Tuning a nanobody against a Rhodobacterales flavohemoprotein

The target is a flavohemoprotein from Rhodobacterales, possibly just one domain of it: MSTETNEERLLKESFERLESDFDRFSTYFYDALFVRAPELRELFRDDLAGQGMRFMTTLRELVLNIQDANGDTERLAELGGYHANLGVRAENFAPMEEALVDTLRHTLRDGFTPELEKAWRGAYAKISSAMVRAGGIS

The starting nanobody, numbered sequentially along the chain, is: DVQLQESGGGLVQAGGSLRLSCAASGSVDDLILMGWWRQAPGKEREFVARILLGLIRGLADSVKGRFTISIDSAENTLALQMNRLKPEDTAVYYCFAFDVGAYWGQGTQVTVSS

Structure prediction before any mutation:
Amino acid sequence: MSTETNEERLLKESFERLESDFDRFSTYFYDALFVRAPELRELFRDDLAGQGMRFMTTLRELVLNIQDANGDTERLAELGGYHANLGVRAENFAPMEEALVDTLRHTLRDGFTPELEKAWRGAYAKISSAMVRAGGIS
Amino acid sequence: DVQLQESGGGLVQAGGSLRLSCAASGSVDDLILMGWWRQAPGKEREFVARILLGLIRGLADSVKGRFTISIDSAENTLALQMNRLKPEDTAVYYCFAFDVGAYWGQGTQVTVSS
């Protein structure tokens, strides 16, 4: 009876696309973000090994680890606390959302339907809300 | 912290059905993951079902096709519909939620008689 909805399937497929081409996805995301919010460059000026790339790496880890049916619940709790240390304020989650949507639209082209966009915005809302609660971000 | 309270457990004959509910103190729509784990006597707690990001469902192989997991936003509850129950499904069923911390309910007993 676990009939997968179309929205559920599309979201899962887009996660797989993100994973398979993560470096290009991540590069486009930060380019789009810095256009929308130039003040965030200080947080992301380092390369992939630096503090600035941790947002996309953390998003990747949340997406991959949360999908695992036997996922490590202790590790999930640790990830929640980590985001507070990035110095990202609550007001910055809106430009991050739009940069993510721009990136998905660019990457998926015709595959980025309004239905898929709605699913991603819903997922992002849950994740960003949790990050705000974890860090006391206002 | 999110407080979780399970209900709906009980005794049922094999082949029967049972519906578990889990009430949360905060909005279920704000949780990244909610799910059910179970623990039979003498065994480790095992995964049953979960909903990720309010959409992506996963079920253990042993319950696929028999159990259905859902969120009722209007009632602010997580539900587990259990059909075609087997004696092997006998266990304490625990509600689990995650947003920034991990939260467990106190558990509800499900007993399936032959």

Every structure here, and every gain, loss or lack of change in binding, is a computed estimate rather than a measurement.

The first mutant combines L31→I and I32→E in CDR1 with L55→T and I56→T in CDR2. On the target, L31 grazes K126, I32 rests on A130, L55 meets E7 and L11, and I56 covers E8, L11, K12 and F15. Predicted binding is weaker, with no reliable pose. Making three hydrophobic contact residues polar may be the cost, though the effects can't be separated.

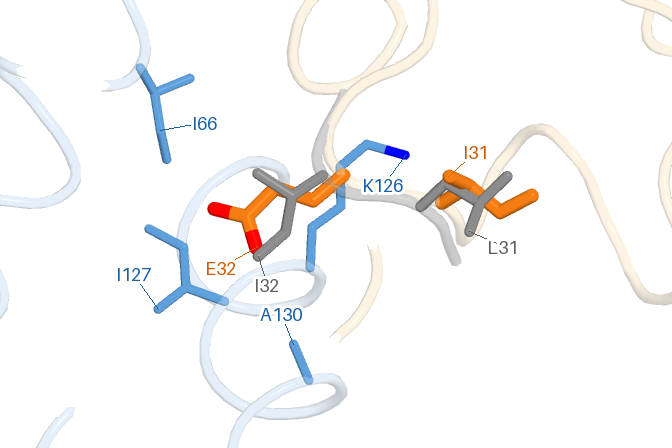
I32→E and L31→I overlaid on the parent pose near target I66, K126, I127 and A130, with old side chains gray, new ones orange and target residues blue. The close-ups each come from a single predicted structure, whose polar contacts are dashed; the description keeps to bonds found in a majority of the models.

Next come L31→F, L53→K, I56→H and A102→K. The nanobody's L53 lies against target A123, K126 and I127, and I56 against the L11 and F15 patch, while L31 and A102 only brush target K126 and A77. This mutant is predicted to bind more weakly, and its placement is uncertain. A lysine beside target K126 could be repelled, but that is one suspect among four.

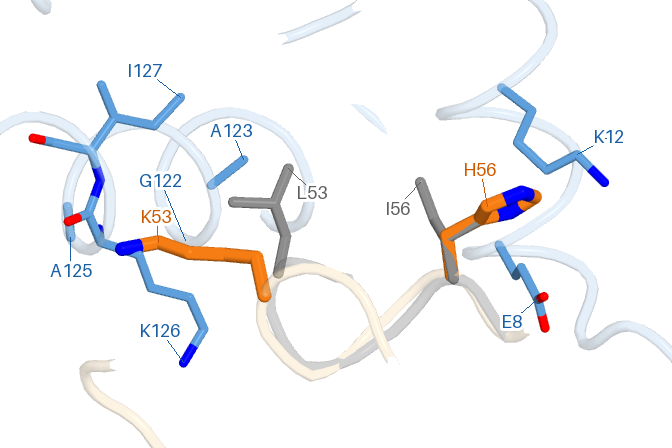
I56→H and L53→K overlaid on the parent pose near target E8, K12, A123, K126 and I127.

L52→I rearranges a CDR2 side chain that leans on target I66. Predicted binding is essentially unchanged, so the parent sequence stays. The isoleucine touches target L62 instead, apparently trading one hydrophobic contact for another.

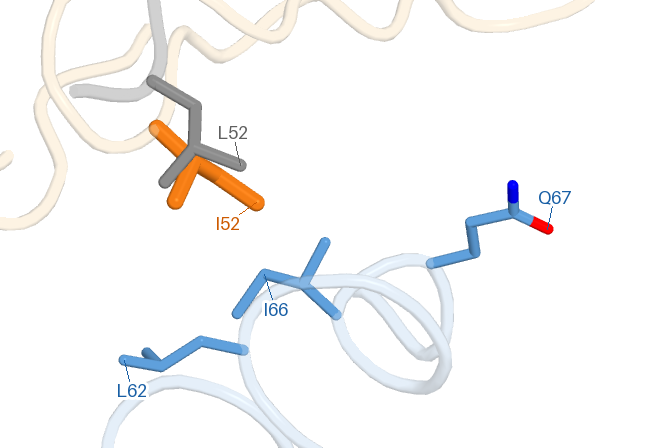
L52→I with target L62, I66 and Q67.

L52→Y puts a large aromatic ring at the same spot against target I66. The result is weaker predicted binding and no dependable pose. Tyrosine may be too bulky, or its hydroxyl too polar, for this site.

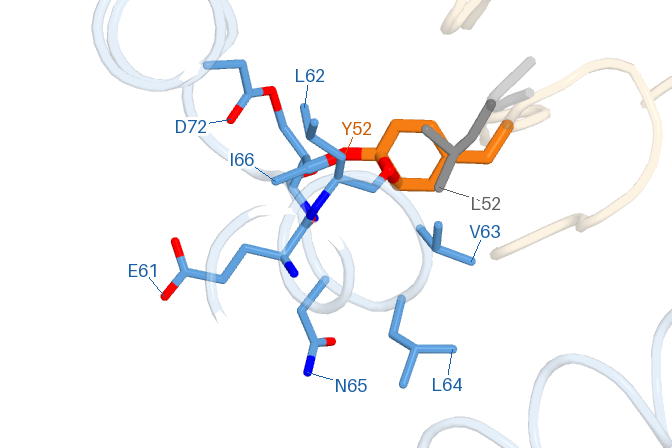
L52→Y with target L62, V63, N65 and I66.

D30→A trims a CDR1 residue whose backbone hydrogen-bonds to target R133. Predicted binding holds about level, and the substitution is not kept. Alanine could make the same backbone bond, but the pose is too uncertain to confirm it.

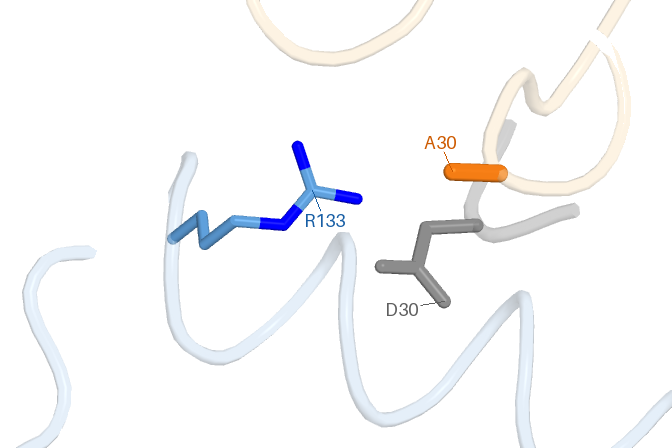
D30→A beside target R133.

Another mutant carries D30→G, L31→I, R57→Y and F96→W. D30 and L31 sit by target R133 and K126, and F96 in CDR3 rests on target T73. R57 in CDR2 hydrogen-bonds to target T3 and holds E8 through both a salt bridge and a backbone hydrogen bond. Predicted binding weakens, and no clear pose emerges. Tyrosine cannot make that salt bridge, though the other substitutions may contribute.

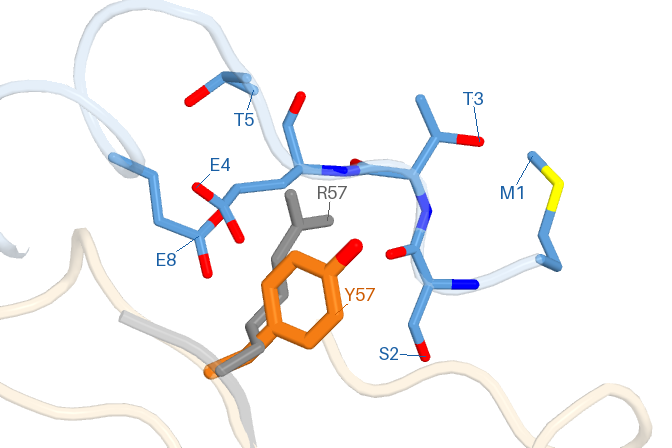
R57→Y overlaid on the parent pose near target T3, E4, T5 and E8.

R57→M alone swaps the partner of target T3 and E8 for a long, uncharged side chain. Binding is predicted to be weaker, without a trustworthy pose. Length seems to be no substitute for arginine's charge and hydrogen-bond donors.

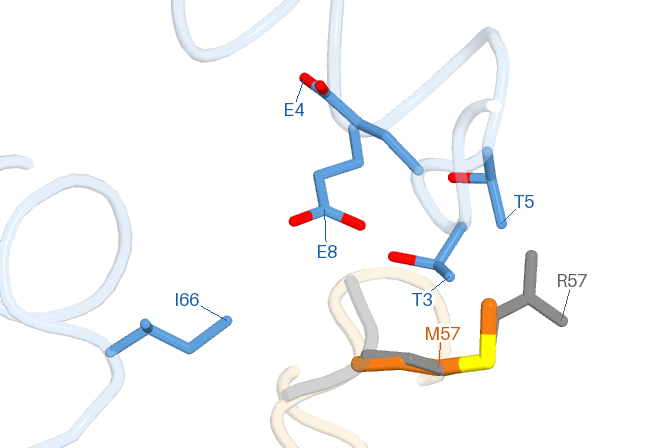
R57→M with target T3, E4, T5 and E8.

F98→W enlarges a CDR3 ring that sits on target L76 and A77. Predicted binding is stronger, and this mutant becomes the parent sequence. The tryptophan reaches target L62, I66, L76, L79 and G80 and hydrogen-bonds to the backbone of L76. It probably fills this hydrophobic space between helices better, while offering a ring NH that phenylalanine lacks.

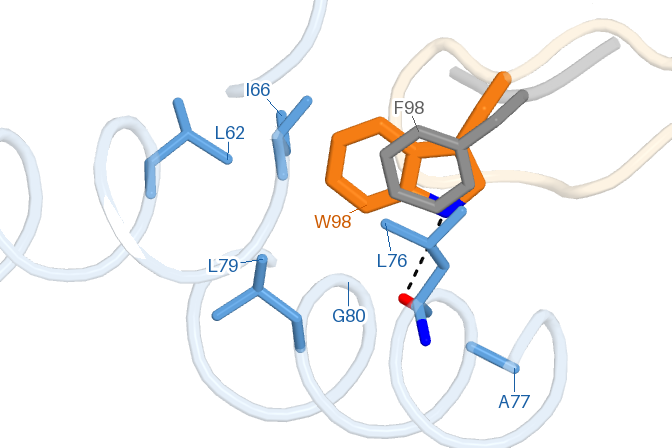
F98→W with target L62, I66, L76, A77, L79 and G80.

R57→L places a branched hydrophobic residue where arginine bonds to target T3 and E8. Against the new parent, predicted binding is weaker and the pose unresolved. As with methionine, losing the charged partner for target E8 is the likely reason.

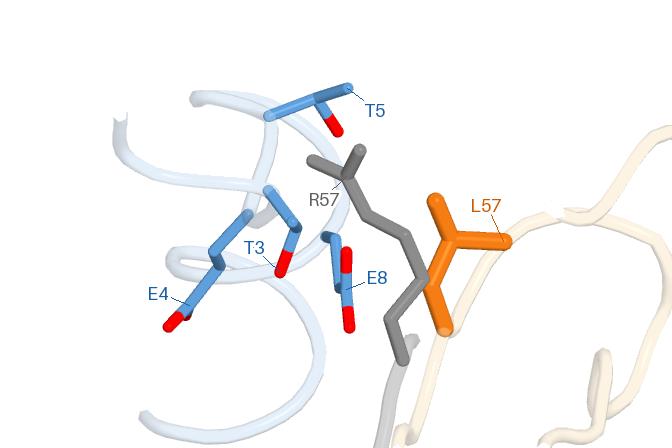
R57→L with target T3, E4, T5 and E8.

L52→Y is now tried alongside W98, with the leucine touching target I66 and Q67. Predicted binding becomes much weaker, again with no reliable pose. Tyrosine seems a poor fit here in either background.

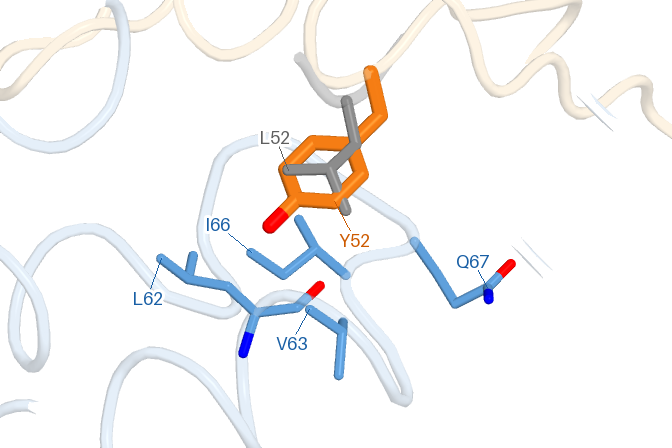
L52→Y with target L62, V63, I66 and Q67.

The next mutant combines L31→Q, I56→L, G58→R and V100→I. On the target, L31 skims K126, I56 covers L11, K12 and F15, and V100 in CDR3 meets G80, A130 and A134. G58 in CDR2 has no lasting contact. Predicted binding is much stronger, and all four enter the parent sequence.

Q31 still only skims target K126, but L56 adds target E8 and I66, and I100 adds H83 and M131. R58 hydrogen-bonds to the backbone of target I66 and lies along Q67 and D68. A few contacts fade, including the bond from the nanobody's R50 to target Q67. Fuller packing and the new arginine bond plausibly help, but no single substitution can take the credit.

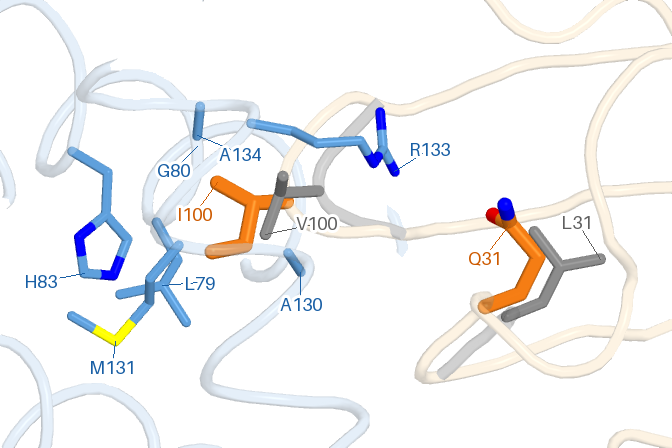
V100→I and L31→Q with target G80, H83, A130, M131 and A134.

L52→M, L56→P, R58→Q and W98→M follow together. L52 now only grazes target F15, L62 and I66, while L56 covers the L11 and F15 patch, and R58 and W98 bond to the target backbone at I66 and L76. The mutant has much weaker predicted binding and no settled pose. Methionine lacks tryptophan's ring NH and proline could distort CDR2, among other possible causes.

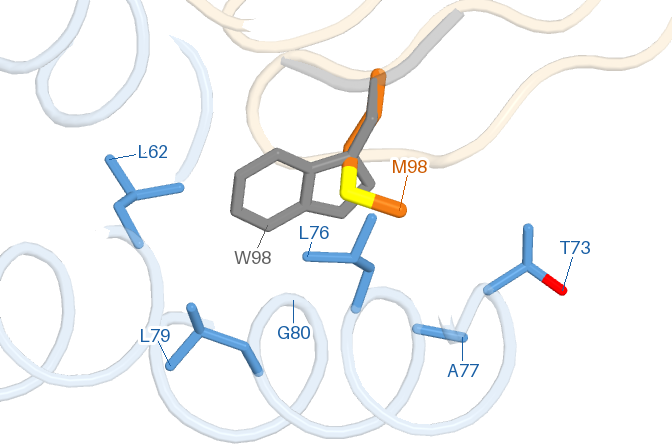
W98→M overlaid on the parent pose near target L62, L76, L79 and G80.

L33→I alters a CDR1 residue that makes only glancing contact with target L76. Predicted binding is far weaker, and the pose is uncertain. The contacts don't explain this, although branching closer to the backbone might disturb the nanobody's own packing.

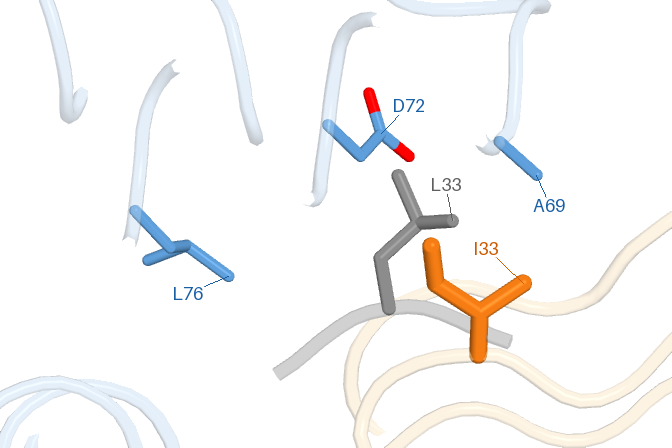
L33→I with target A69, D72 and L76.

Q31→F, L52→F, R58→S and W98→F arrive as a set. Q31 lightly touches target K126, and L52 target F15, L62 and I66, while R58 and W98 hold the target backbone at I66 and L76. Much weaker binding is predicted. F31 stays peripheral and F52 meets target V63 and I66, but S58 loses steady contact, and F98 sits on target L76 and G80 without a hydrogen bond. Losing both bonds may matter, and the earlier single substitution at 98 also favored tryptophan.

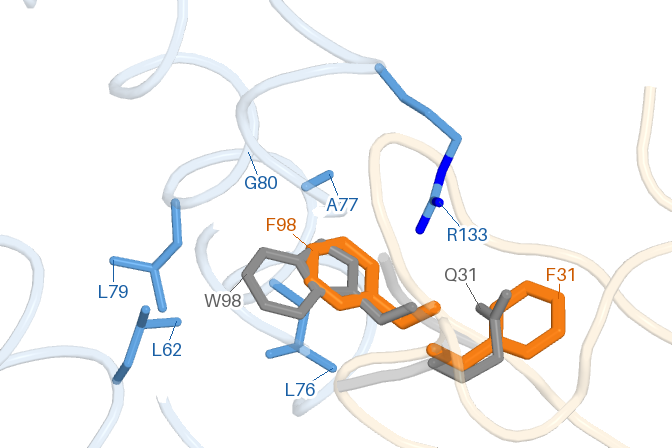
W98→F and Q31→F with target L62, L76, L79, G80 and R133.

Y103→H changes a CDR3 residue with no consistent target contact. Predicted binding barely moves, and the parent is retained. Histidine makes no steady contact either. The nanobody's F47 gains target G71 while its D99 loses a salt bridge to target R133, with little net effect.

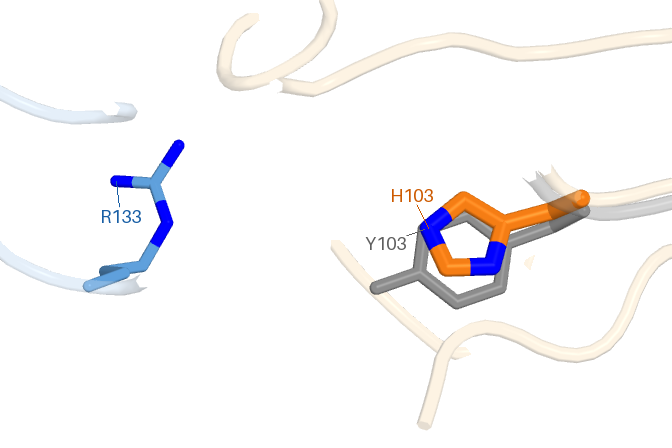
Y103→H with target R133.

Another mutant brings L33→I, L56→T, R57→N and I100→M. On the target, L33 brushes L76, L56 covers the L11 and F15 patch, R57 pairs with E8, and I100 fits among G80, H83, A130, M131 and A134. Predicted binding is far weaker, with no convincing pose. L33→I and removing R57 were each unfavorable alone, so this says little about the other two.

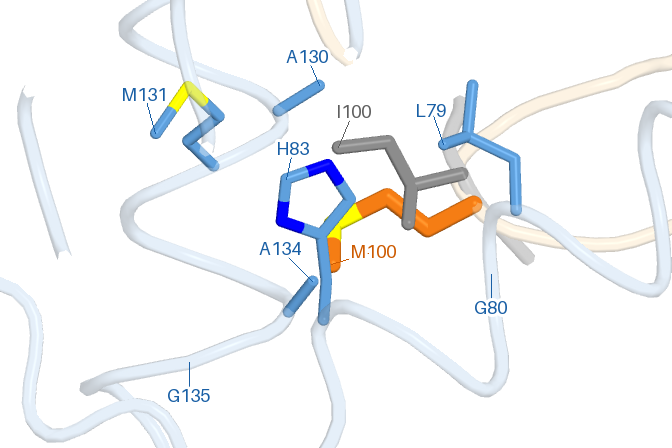
I100→M overlaid on the parent pose near target G80, H83, A130, M131 and A134.

R50→K shortens a positive CDR2 side chain that only lightly touches target N65 and I66. Predicted binding is stronger, making this the new parent sequence. The lysine rests against both residues and hydrogen-bonds to target N65 and to the backbone at N65 and D68. Its compact amine probably suits the carbonyls at this helix end better than arginine's broad tip. The nanobody's D99 loses its salt bridge to target R133, which suggests that bridge is dispensable.

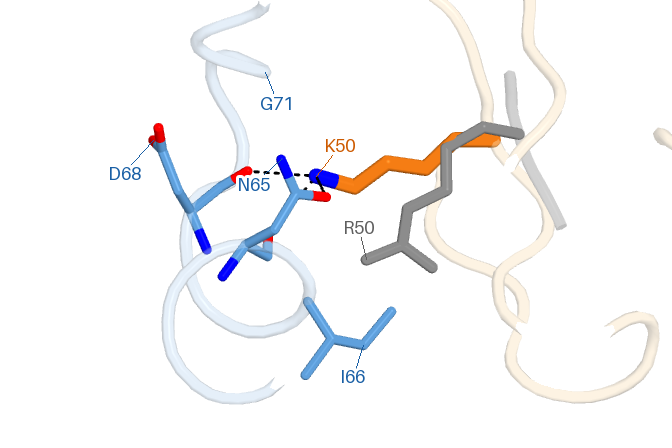
R50→K with target N65, I66, D68 and G71.

D29→F replaces a CDR1 aspartate whose backbone hydrogen-bonds to target K126. Binding is predicted to be much weaker, and the mutant cannot be placed reliably. A backbone bond alone doesn't explain that. The aspartate may support the loop's shape or complement the nearby positive charge.

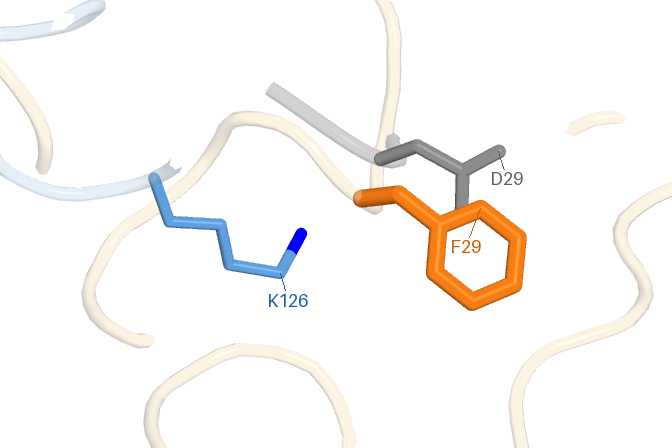
D29→F overlaid on the parent pose beside target K126.

The best design overall is the R50→K mutant, which also carries L31→Q, I56→L, G58→R, F98→W and V100→I. Its modelled interface is confident, and its predicted binding is much stronger than at the start. Its sequence is: DVQLQESGGGLVQAGGSLRLSCAASGSVDDQILMGWWRQAPGKEREFVAKILLGLLRRLADSVKGRFTISIDSAENTLALQMNRLKPEDTAVYYCFAWDIGAYWGQGTQVTVSS

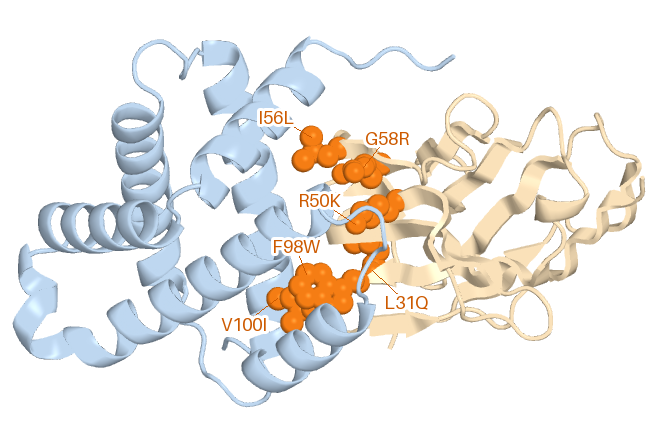
The whole final complex, with the target pale blue, the nanobody pale orange and side chains that differ from the start as orange spheres.

For this target, the predictions favor hydrophobic packing on the helices, supported by well-placed hydrogen bonds. The clearest preferences, from single substitutions, are tryptophan at nanobody position 98 against target L62, L76 and L79, lysine at 50 for target N65 and D68, and arginine at 57 for target T3 and E8. Position 52 accepts leucine or isoleucine near target L62 and I66.

With less certainty, since they changed only in groups, the predictions favor aliphatic residues at nanobody positions 32 and 53 against target I127, at 55 and 56 against target L11, and at 100 between target H83 and M131. The same caution applies to arginine at 58, which bonds to the backbone of target I66.

The nanobody substitutions to avoid are uncharged residues at 57, tyrosine at 52, isoleucine at 33, phenylalanine at 29 and, probably, polar residues on the hydrophobic contacts. Alanine at 30 and histidine at 103 appear tolerated but bring no predicted gain.